# A helical minibinder against a PemK/MazF toxin

The site poses a problem of mixed chemistry. Its strands and loops put lysines and arginines close to small hydroxyl-bearing side chains, exposed backbone and nonpolar residues. A binder has to cover the nonpolar surface while finding partners for the polar groups that it shields from water.

The target is a type II toxin-antitoxin system toxin of the PemK/MazF family, from Bacillota, and the sequence may represent one domain of it. All structures and outcomes here are predictions from a model, and none comes from an experiment.

Target sequence: MTGKAYVSTFQYYDIRSKKMSFKSRPVLVIGQADTSDYVVLPISRVTNKANLDNYYDVPIDPTDAPKMNLKQLSYVRTHKQTVVNAASLTKEIIDFRTEYEEIYLKILSKVEEFQSDLIKNAI

Starting binder sequence: QNEEEIEILRQLSLEELLEMVDEHEESIGFYIDYYGGELDDPKVRRILEMMQESYRLVKLVYEEKKQ

Predicted complex (target, then binder):
Amino acid sequence: MTGKAYVSTFQYYDIRSKKMSFKSRPVLVIGQADTSDYVVLPISRVTNKANLDNYYDVPIDPTDAPKMNLKQLSYVRTHKQTVVNAASLTKEIIDFRTEYEEIYLKILSKVEEFQSDLIKNAI
Amino acid sequence: QNEEEIEILRQLSLEELLEMVDEHEESIGFYIDYYGGELDDPKVRRILEMMQESYRLVKLVYEEKKQ
């Protein structure tokens, strides 16, 4: 799973509407946390630009990564690592590491920087 | 039931509602891209119905408040 982009479909409680719903979005798998759980980075268009991180949100133009089947400019949110269960990784989109190696390595570099800063500030 | 959810949504700002609308539209569109050919599966159909119902309520309140 590591290095692959997946469709992630999961049920969640929306605290804004106080109702259970489903969300589906692309994610990039960057590691495994344990036997059944994976570390992923969300991929999103980040419509509210006030939430955009100019350094850690790595842009993906649909024309630069056409096999991702993105409809518009999207971002890999390298500062938003999430642990998800394998059951929520419902369909493989592409082997992102193999197909888009240059972008993939840039993404990992940003993850490394974020984690280094996180640890430095936690000490 | 829906009335309680609508009242909760009415407490949100226009900016918060717009953000929710955009999030729902992105999520639903993405799900349809990958599962739209599998609507014969009742699990797939049920998930899409739940997404669409949540979206409908948020969109309704957003359009009300936008005016």
């Amino acid at each position: 799973m590591t290095g692959k982009a997946y469709v992630s479909t999961f049920q969640y409680y929306d605290i804004r509407s106080k109702k259970m719903s489903f969300k589906s979005r692309p994610v990039l798998v960057i590691g495994q946390a344990d036997t059944s759980d994976y570390v992923v980075l969300p991929i999103s268009r980040v419509t509210n630009k006030a939430n955009l991180d100019n350094y850690y949100d790595v842009p993906i133009d649909p024309t630069d990564a056409p096999k991702m089947n993105l409809k518009q400019l999207s971002y890999v949110r390298t500062h938003k690592q999430t642990v998800v269960n394998a059951a929520s990784l419902t369909k493989e989109i592409i082997d992102f590491r193999t197909e888009y190696e240059e972008i993939y390595l840039k993404i990992l570099s940003k993850v490394e920087e974020f984690q280094s800063d996180l640890i430095k500030n936690a000490i | 039931q829906n009335e309680e959810e609508i009242e909760i949504l009415r407490q949100l700002s226009l900016e918060e509602l717009l953000e929710m609308v955009d999030e729902h539209e992105e999520s639903i569109g993405f799900y349809i891209d990958y599962y739209g050919g599998e609507l014969d599966d009742p699990k797939v159909r049920r998930i899409l119905e739940m997404m669409q119902e949540s979206y409908r309520l948020v969109k309704l309140v957003y359009e009300e408040k936008k005016q």

The binder has 67 residues and meets the target with three helices. Helix 1 touches the target from Ser17 to Lys19, helix 2 runs across the site from the target's Asn48 to its Lys91, and helix 3 lies against the target's Ser21 and Phe22. All mutations are in the binder. Each mutant is built on, and compared with, the best design so far, called the baseline.

## Helices 2 and 3 along the target's strands

The first mutant combines His24 to Lys in helix 2 with Ser54 to Asp in helix 3, and predicted binding is improved. His24 only grazes the target's Tyr12, whereas Lys24 forms a salt bridge with the target's Asp14, although it also sits near the like charge of Arg16. Asp54 keeps the serine's hydrogen bond to the target's Ser21 and adds packing and a salt bridge with Lys19. Either charge pair could account for the gain. Both mutations enter the baseline.

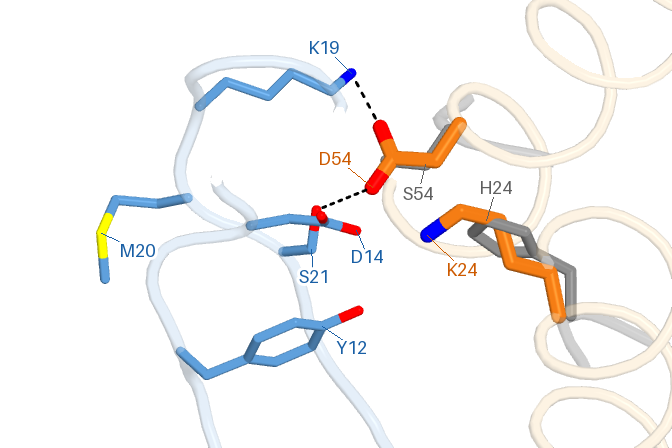
Ser54 to Asp and His24 to Lys near the target's Tyr12, Asp14, Lys19 and Ser21, with old side chains gray, new ones orange and target residues blue. Throughout, dashed lines are the polar contacts of just the one model drawn; only those that persist from model to model count as bonds in the text.

Changing Glu26 to Arg and Ser27 to Asn, both in helix 2, reduces predicted binding. Glu26 lies against the target's Arg45 and hydrogen-bonds to its backbone. Arg26 still lies there, but loses that bond and puts two positive charges together. Asn27 keeps the serine's bond to the backbone of the target's Ser24 and adds one to the backbone of Phe22. The charge reversal looks the likelier cause, though it is not tested alone.

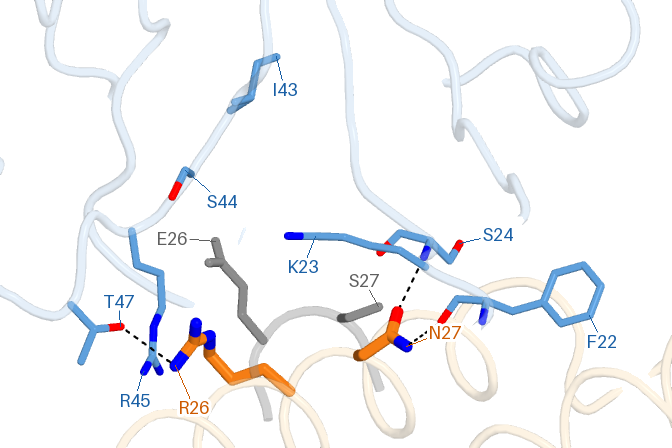
Ser27 to Asn and Glu26 to Arg beside the target's Phe22, Lys23, Ser24 and Arg45.

With Tyr35 to Gly in helix 2 and Asp54 to Tyr in helix 3, predicted binding is sharply reduced. Tyr35 hydrogen-bonds to the side chain and backbone of the target's Thr90 and rests on Lys91. Glycine makes no lasting contact and generally destabilizes helices. Tyr54 spreads over the target's Asp14, Ser17, Lys19 and Ser21, but gives up the salt bridge to Lys19. Its wider footprint does not rescue the pair.

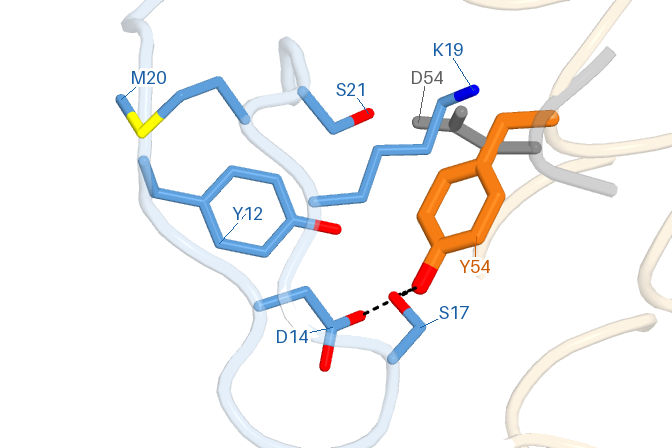
Asp54 to Tyr among the target's Asp14, Ser17, Lys19 and Ser21.

Tyr35 to Lys, made alone, also reduces predicted binding. The lysine merely brushes the target's Thr90, and the tyrosine's hydrogen bonds and packing disappear. The binder's Tyr34 and Glu38 lose their polar links to the target's Lys91 as well. The ring and hydroxyl of Tyr35 seem to hold this end of helix 2 in place, which a flexible cation cannot do.

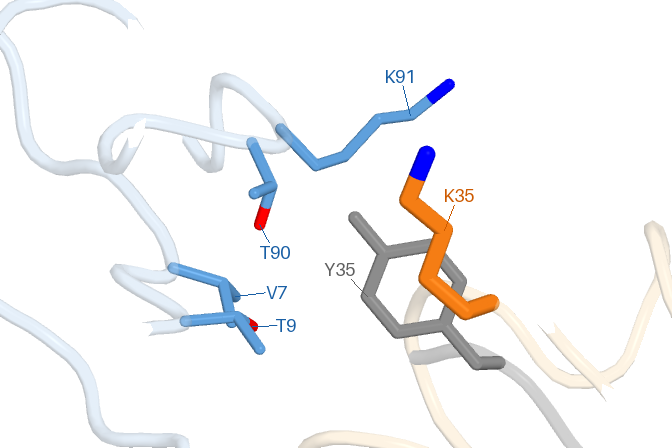
Tyr35 to Lys near the target's Val7, Thr9, Thr90 and Lys91.

Predicted binding is improved by Lys24 to Phe in helix 2 together with Met50 to Ser in helix 3. Phe24 gives up the salt bridge to the target's Asp14 and only skims Ser21 and Phe22, while Ser50 touches the target's Phe22 as the methionine did. Removing a positive charge near the target's Arg16 may help, but the contacts offer no clear explanation. The bridge to Asp14 appears dispensable. Both mutations are carried forward.

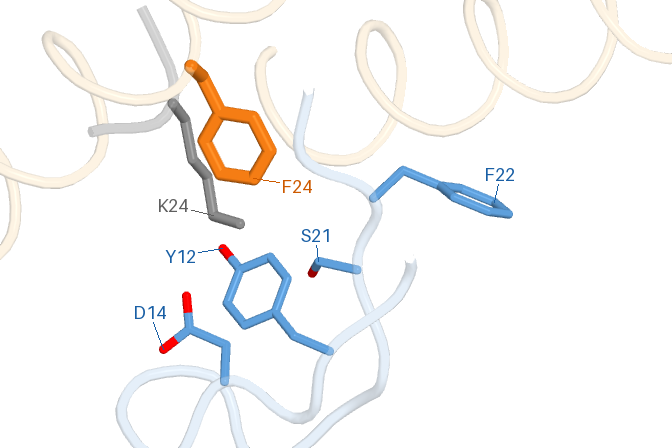
Lys24 to Phe with the target's Tyr12, Asp14, Ser21 and Phe22.

## The length of helix 2

Glu19 to Met with Glu26 to Thr greatly reduces predicted binding, and the complex can no longer be modelled reliably. In the baseline, Glu19 hydrogen-bonds to the target's Asn48 and Asn51, and Glu26 engages the target's Arg45 through both its charge and its backbone. Losing two acids that face a basic site is a plausible cause, but their shares cannot be separated.

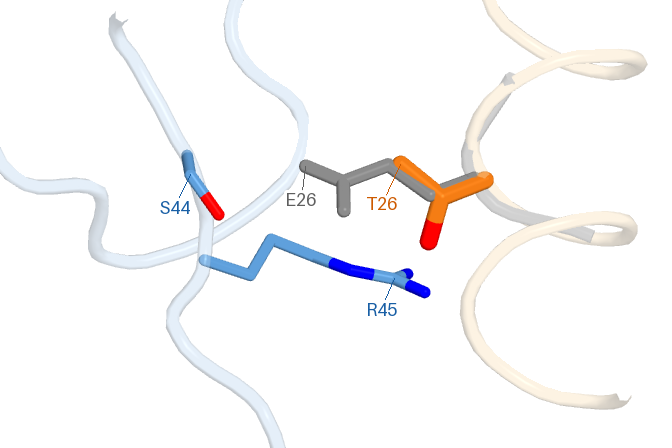
Glu26 to Thr by the target's Ser44 and Arg45, with the mutant laid onto the earlier design's pose.

The next mutant carries Glu23 to Ala and Tyr31 to Ala, and its predicted binding is much reduced. Ala23 loses the salt bridge to the target's Arg16, although the binder's Glu19 picks up that partner. Tyr31 covers the target's Thr9 and Ser24, while Ala31 scarcely reaches Ser24. The methyl group probably leaves a gap where the ring lay, a loss that comes on top of the missing charge.

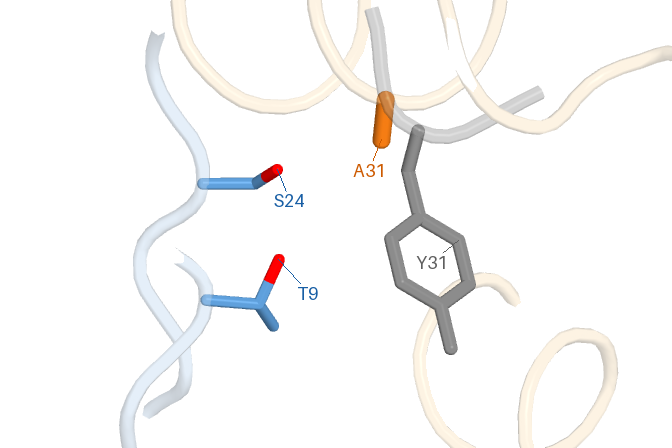
Tyr31 to Ala opposite the target's Thr9 and Ser24.

The single mutation Asp33 to Asn improves predicted binding by a large margin. Asp33 forms a salt bridge with Lys71 in a target loop. Asn33 instead packs against that lysine and hydrogen-bonds to the backbone of the target's Asn69. The two side chains are nearly the same shape, but an amide can donate hydrogen bonds and costs less to remove from water, which may be worth more here than an exposed charge pair. Elsewhere, the binder's Glu26 gains a bond to the target's Ser44 and Tyr35 reaches the target's Val7, while a few other contacts lapse. Asn33 joins the baseline.

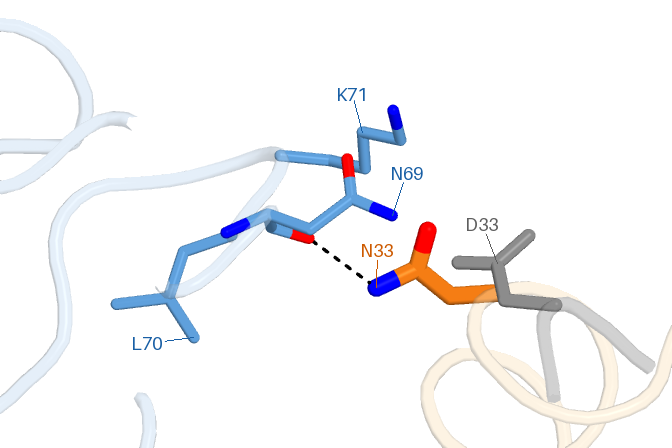
Asp33 to Asn against the target's Asn69, Leu70 and Lys71.

Leu12 to Pro, in the loop after helix 1, paired with Asp22 to Arg in helix 2, leaves predicted binding strongly reduced. Proline still touches the target's Arg16, and position 22 shifts from the target's Thr47 to Asn48. The binder's Glu5 stops packing on the target's Lys19. These modest shifts hardly explain the size of the loss. A constrained loop or added positive charge near a basic surface could each contribute.

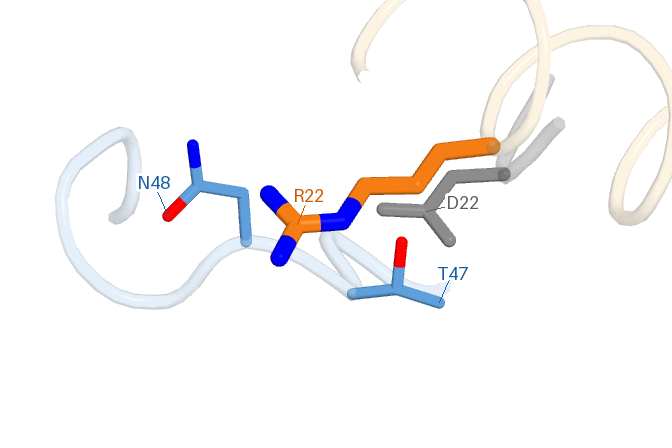
Asp22 to Arg beside the target's Thr47 and Asn48.

## Helices 2 and 3 around the target's Val7, Thr9 and Phe22

Predicted binding is reduced when Tyr31 to Val in helix 2 accompanies Val58 to Ala in helix 3. Like alanine before it, Val31 misses the target's Thr9 and makes only glancing contact with Ser24. The binder's Tyr35 also loses its bond to the backbone of the target's Thr90. Position 58 has no consistent target contact in either form, so the missing ring is the more direct explanation, though an effect on the binder's fold remains possible.

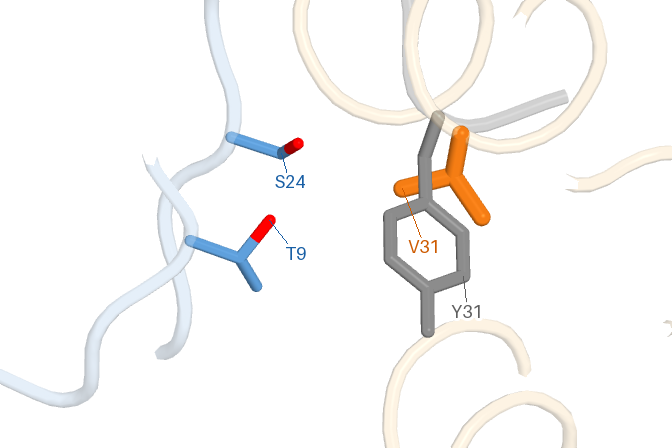
Tyr31 to Val facing the target's Thr9 and Ser24.

In helix 3, Met51 to Trp with Asp54 to Gln brings a large reduction in predicted binding. Trp51 keeps the methionine's contact with the target's Phe22 and extends to Thr9, but the binder's Ser50 comes away from Phe22. Gln54 touches the target's Lys19 without the salt bridge. Crowding by the indole and loss of the charge pair are both reasonable suspects.

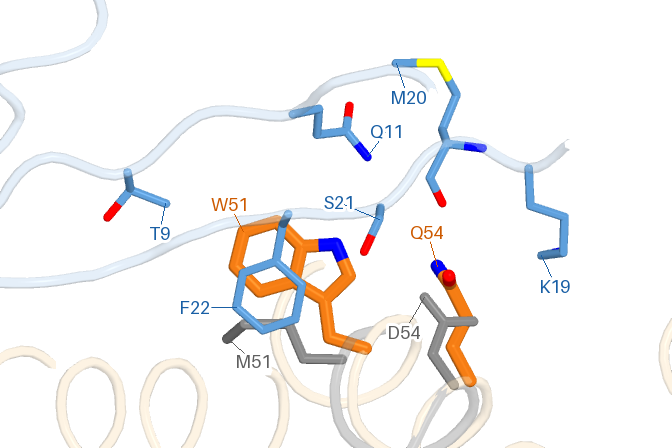
Asp54 to Gln and Met51 to Trp near the target's Thr9, Lys19, Ser21 and Phe22.

Tyr34 to Trp in helix 2 and Ile47 to Leu in helix 3 together reduce predicted binding markedly. Tyr34 sits on the target's Val7 and Ile93 and hydrogen-bonds to the backbone of Met68. Trp34 keeps the packing and adds contacts with the target's Lys91, but lacks the bond to Met68, and the binder's Tyr35 leaves Val7. Leu47 touches the target's Thr9 and Phe22 just as isoleucine does. The visible changes point toward position 34, without isolating it.

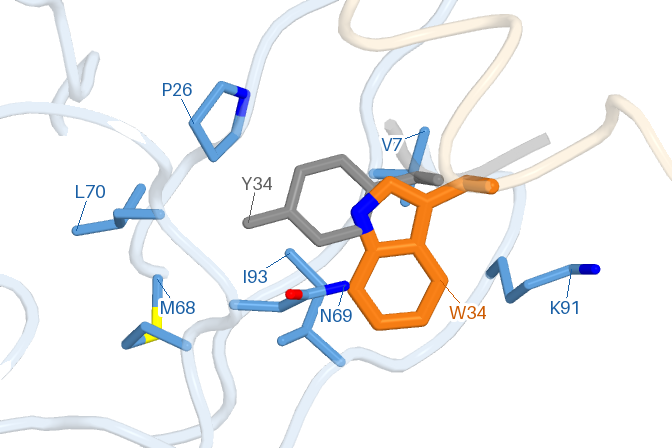
Tyr34 to Trp among the target's Val7, Met68, Lys91 and Ile93.

For Tyr31 to Val combined with Tyr35 to Phe, predicted binding is severely reduced and no dependable placement on the target emerges. The mutant removes the ring that covers the target's Thr9 and Ser24, along with the hydroxyl that can bond to Thr90. Val31 gave a milder loss when paired with Ala58, which suggests that the hydroxyl of Tyr35 matters in addition to its ring.

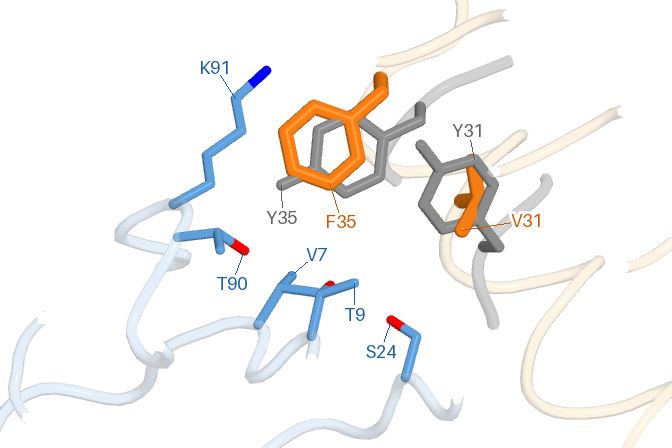
Tyr35 to Phe and Tyr31 to Val with the target's Val7, Thr9, Ser24, Thr90 and Lys91.

On its own, Ile47 to Tyr in helix 3 reduces predicted binding. Both side chains lie against the target's Thr9 and Phe22, so the contacts do not reveal why. The larger, more polar residue gains no new partner and may simply fit less well.

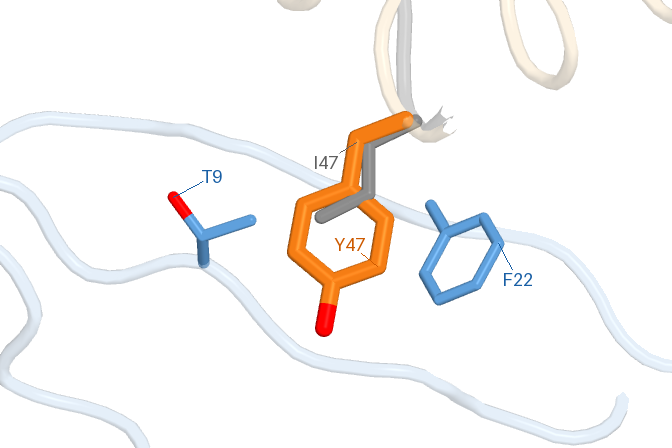
Ile47 to Tyr against the target's Thr9 and Phe22.

## Helix 2 and the target's loops

A mutant with Phe30 to Tyr and Asn33 to Arg shows greatly reduced predicted binding. Phe30 rests on the target's Arg25 and Pro26. Tyr30 leaves Arg25, reaches the target's Val7, Leu70 and Ile93, and bonds to the backbone of Met68, while the binder's Tyr34 loses its own bond there. Arg33 retains the asparagine's contacts with the target's Asn69 and Lys71, but brings a positive charge beside that lysine. Competition for Met68 or charge repulsion could be responsible.

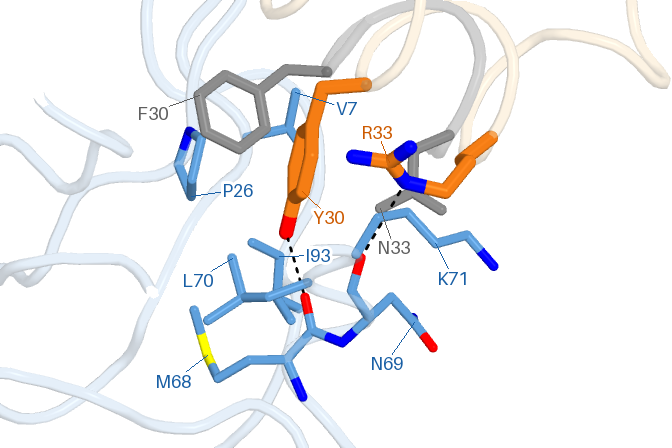
Phe30 to Tyr and Asn33 to Arg near the target's Pro26, Met68, Asn69, Leu70 and Lys71.

Asn33 to Leu alone is enough to reduce predicted binding substantially. Leucine touches the target's Asn69 but cannot bond to its backbone through the side chain, and the contact with Lys71 goes. Farther along the helix, the binder's Glu26 loses its hydrogen bonds to the target's Ser44 and Arg45. Since leucine is also neutral, the advantage of Asn over Asp seems to involve the amide itself, beyond removal of charge.

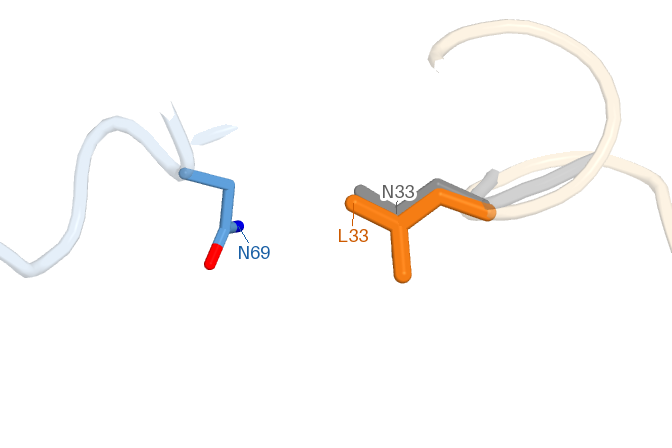
Asn33 to Leu by the target's Asn69, with the old binder laid onto the new pose.

Glu26 to Leu, together with Glu38 to Trp in the loop after helix 2, reduces predicted binding steeply and leaves the binder's position uncertain. In the baseline, Glu26 hydrogen-bonds to the target's Ser44 and the backbone of Arg45, and Glu38 forms a salt bridge with the target's Lys91. Neither replacement can accept those bonds. Every mutant lacking Glu26 has fared worse, though each carries a second mutation.

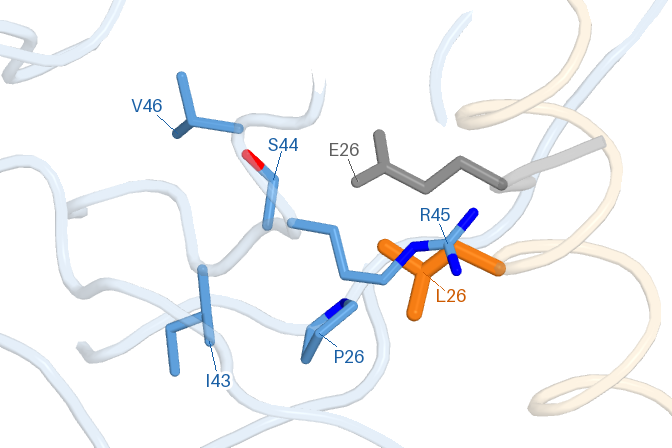
Glu26 to Leu near the target's Pro26, Ile43, Ser44, Arg45 and Val46.

## The surface of helix 3

With Glu53 to Asn, predicted binding is essentially unchanged. Neither side chain keeps a contact with the target, so exchanging an acid for an amide here probably has little bearing on the interface. The baseline retains Glu53.

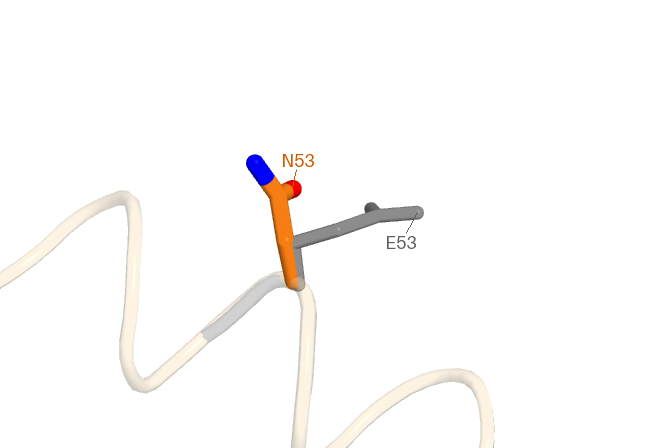
Glu53 to Asn, with no target residue close enough to be drawn.

## The whole interface

The best design overall carries His24 to Phe (by way of Lys), Asp33 to Asn, Met50 to Ser and Ser54 to Asp. Its predicted binding is greatly improved over the start, and its interface is modelled with confidence.

Final binder sequence: QNEEEIEILRQLSLEELLEMVDEFEESIGFYINYYGGELDDPKVRRILESMQEDYRLVKLVYEEKKQ

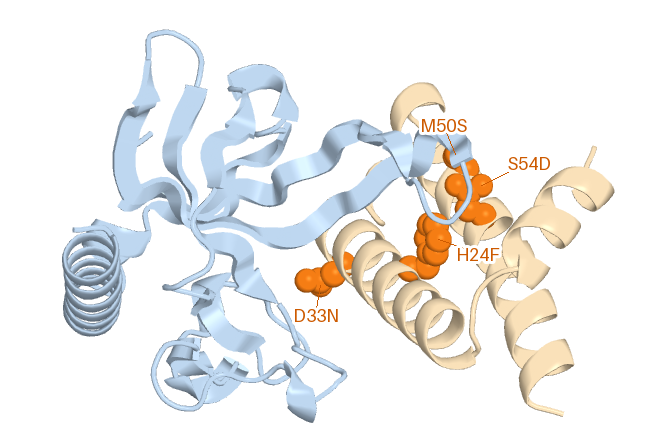
The whole final complex, with the target pale blue, the binder pale orange and the side chains that differ from the start as orange spheres.

The predictions favor an aromatic face on helix 2, with Phe30 on the target's Arg25 and Pro26, Tyr31 over Thr9 and Ser24, Tyr34 on Val7 and Ile93, and Tyr35 bonded to Thr90. Beside it, position 33 is best served by a small neutral amide that meets the backbone of the target's Asn69. In helix 3, moderately sized nonpolar residues, Ile47 and Met51, suit the target's Phe22.

Around this core the predictions favor acids: Glu26 at the target's Ser44 and Arg45, Glu19 and Glu23 at Arg16, Glu38 at Lys91, and Glu5 and Asp54 at Lys19. The evidence from single mutations is strongest for Asn33, Tyr35 and Ile47, while the other preferences rest on paired mutations or modelled contacts. The changes to avoid, on these predictions, are shrinking Tyr31, removing the ring or hydroxyl of Tyr35, enlarging side chains that already pack well, and placing positive or nonpolar residues where acids and amides meet the target's basic side chains and backbone.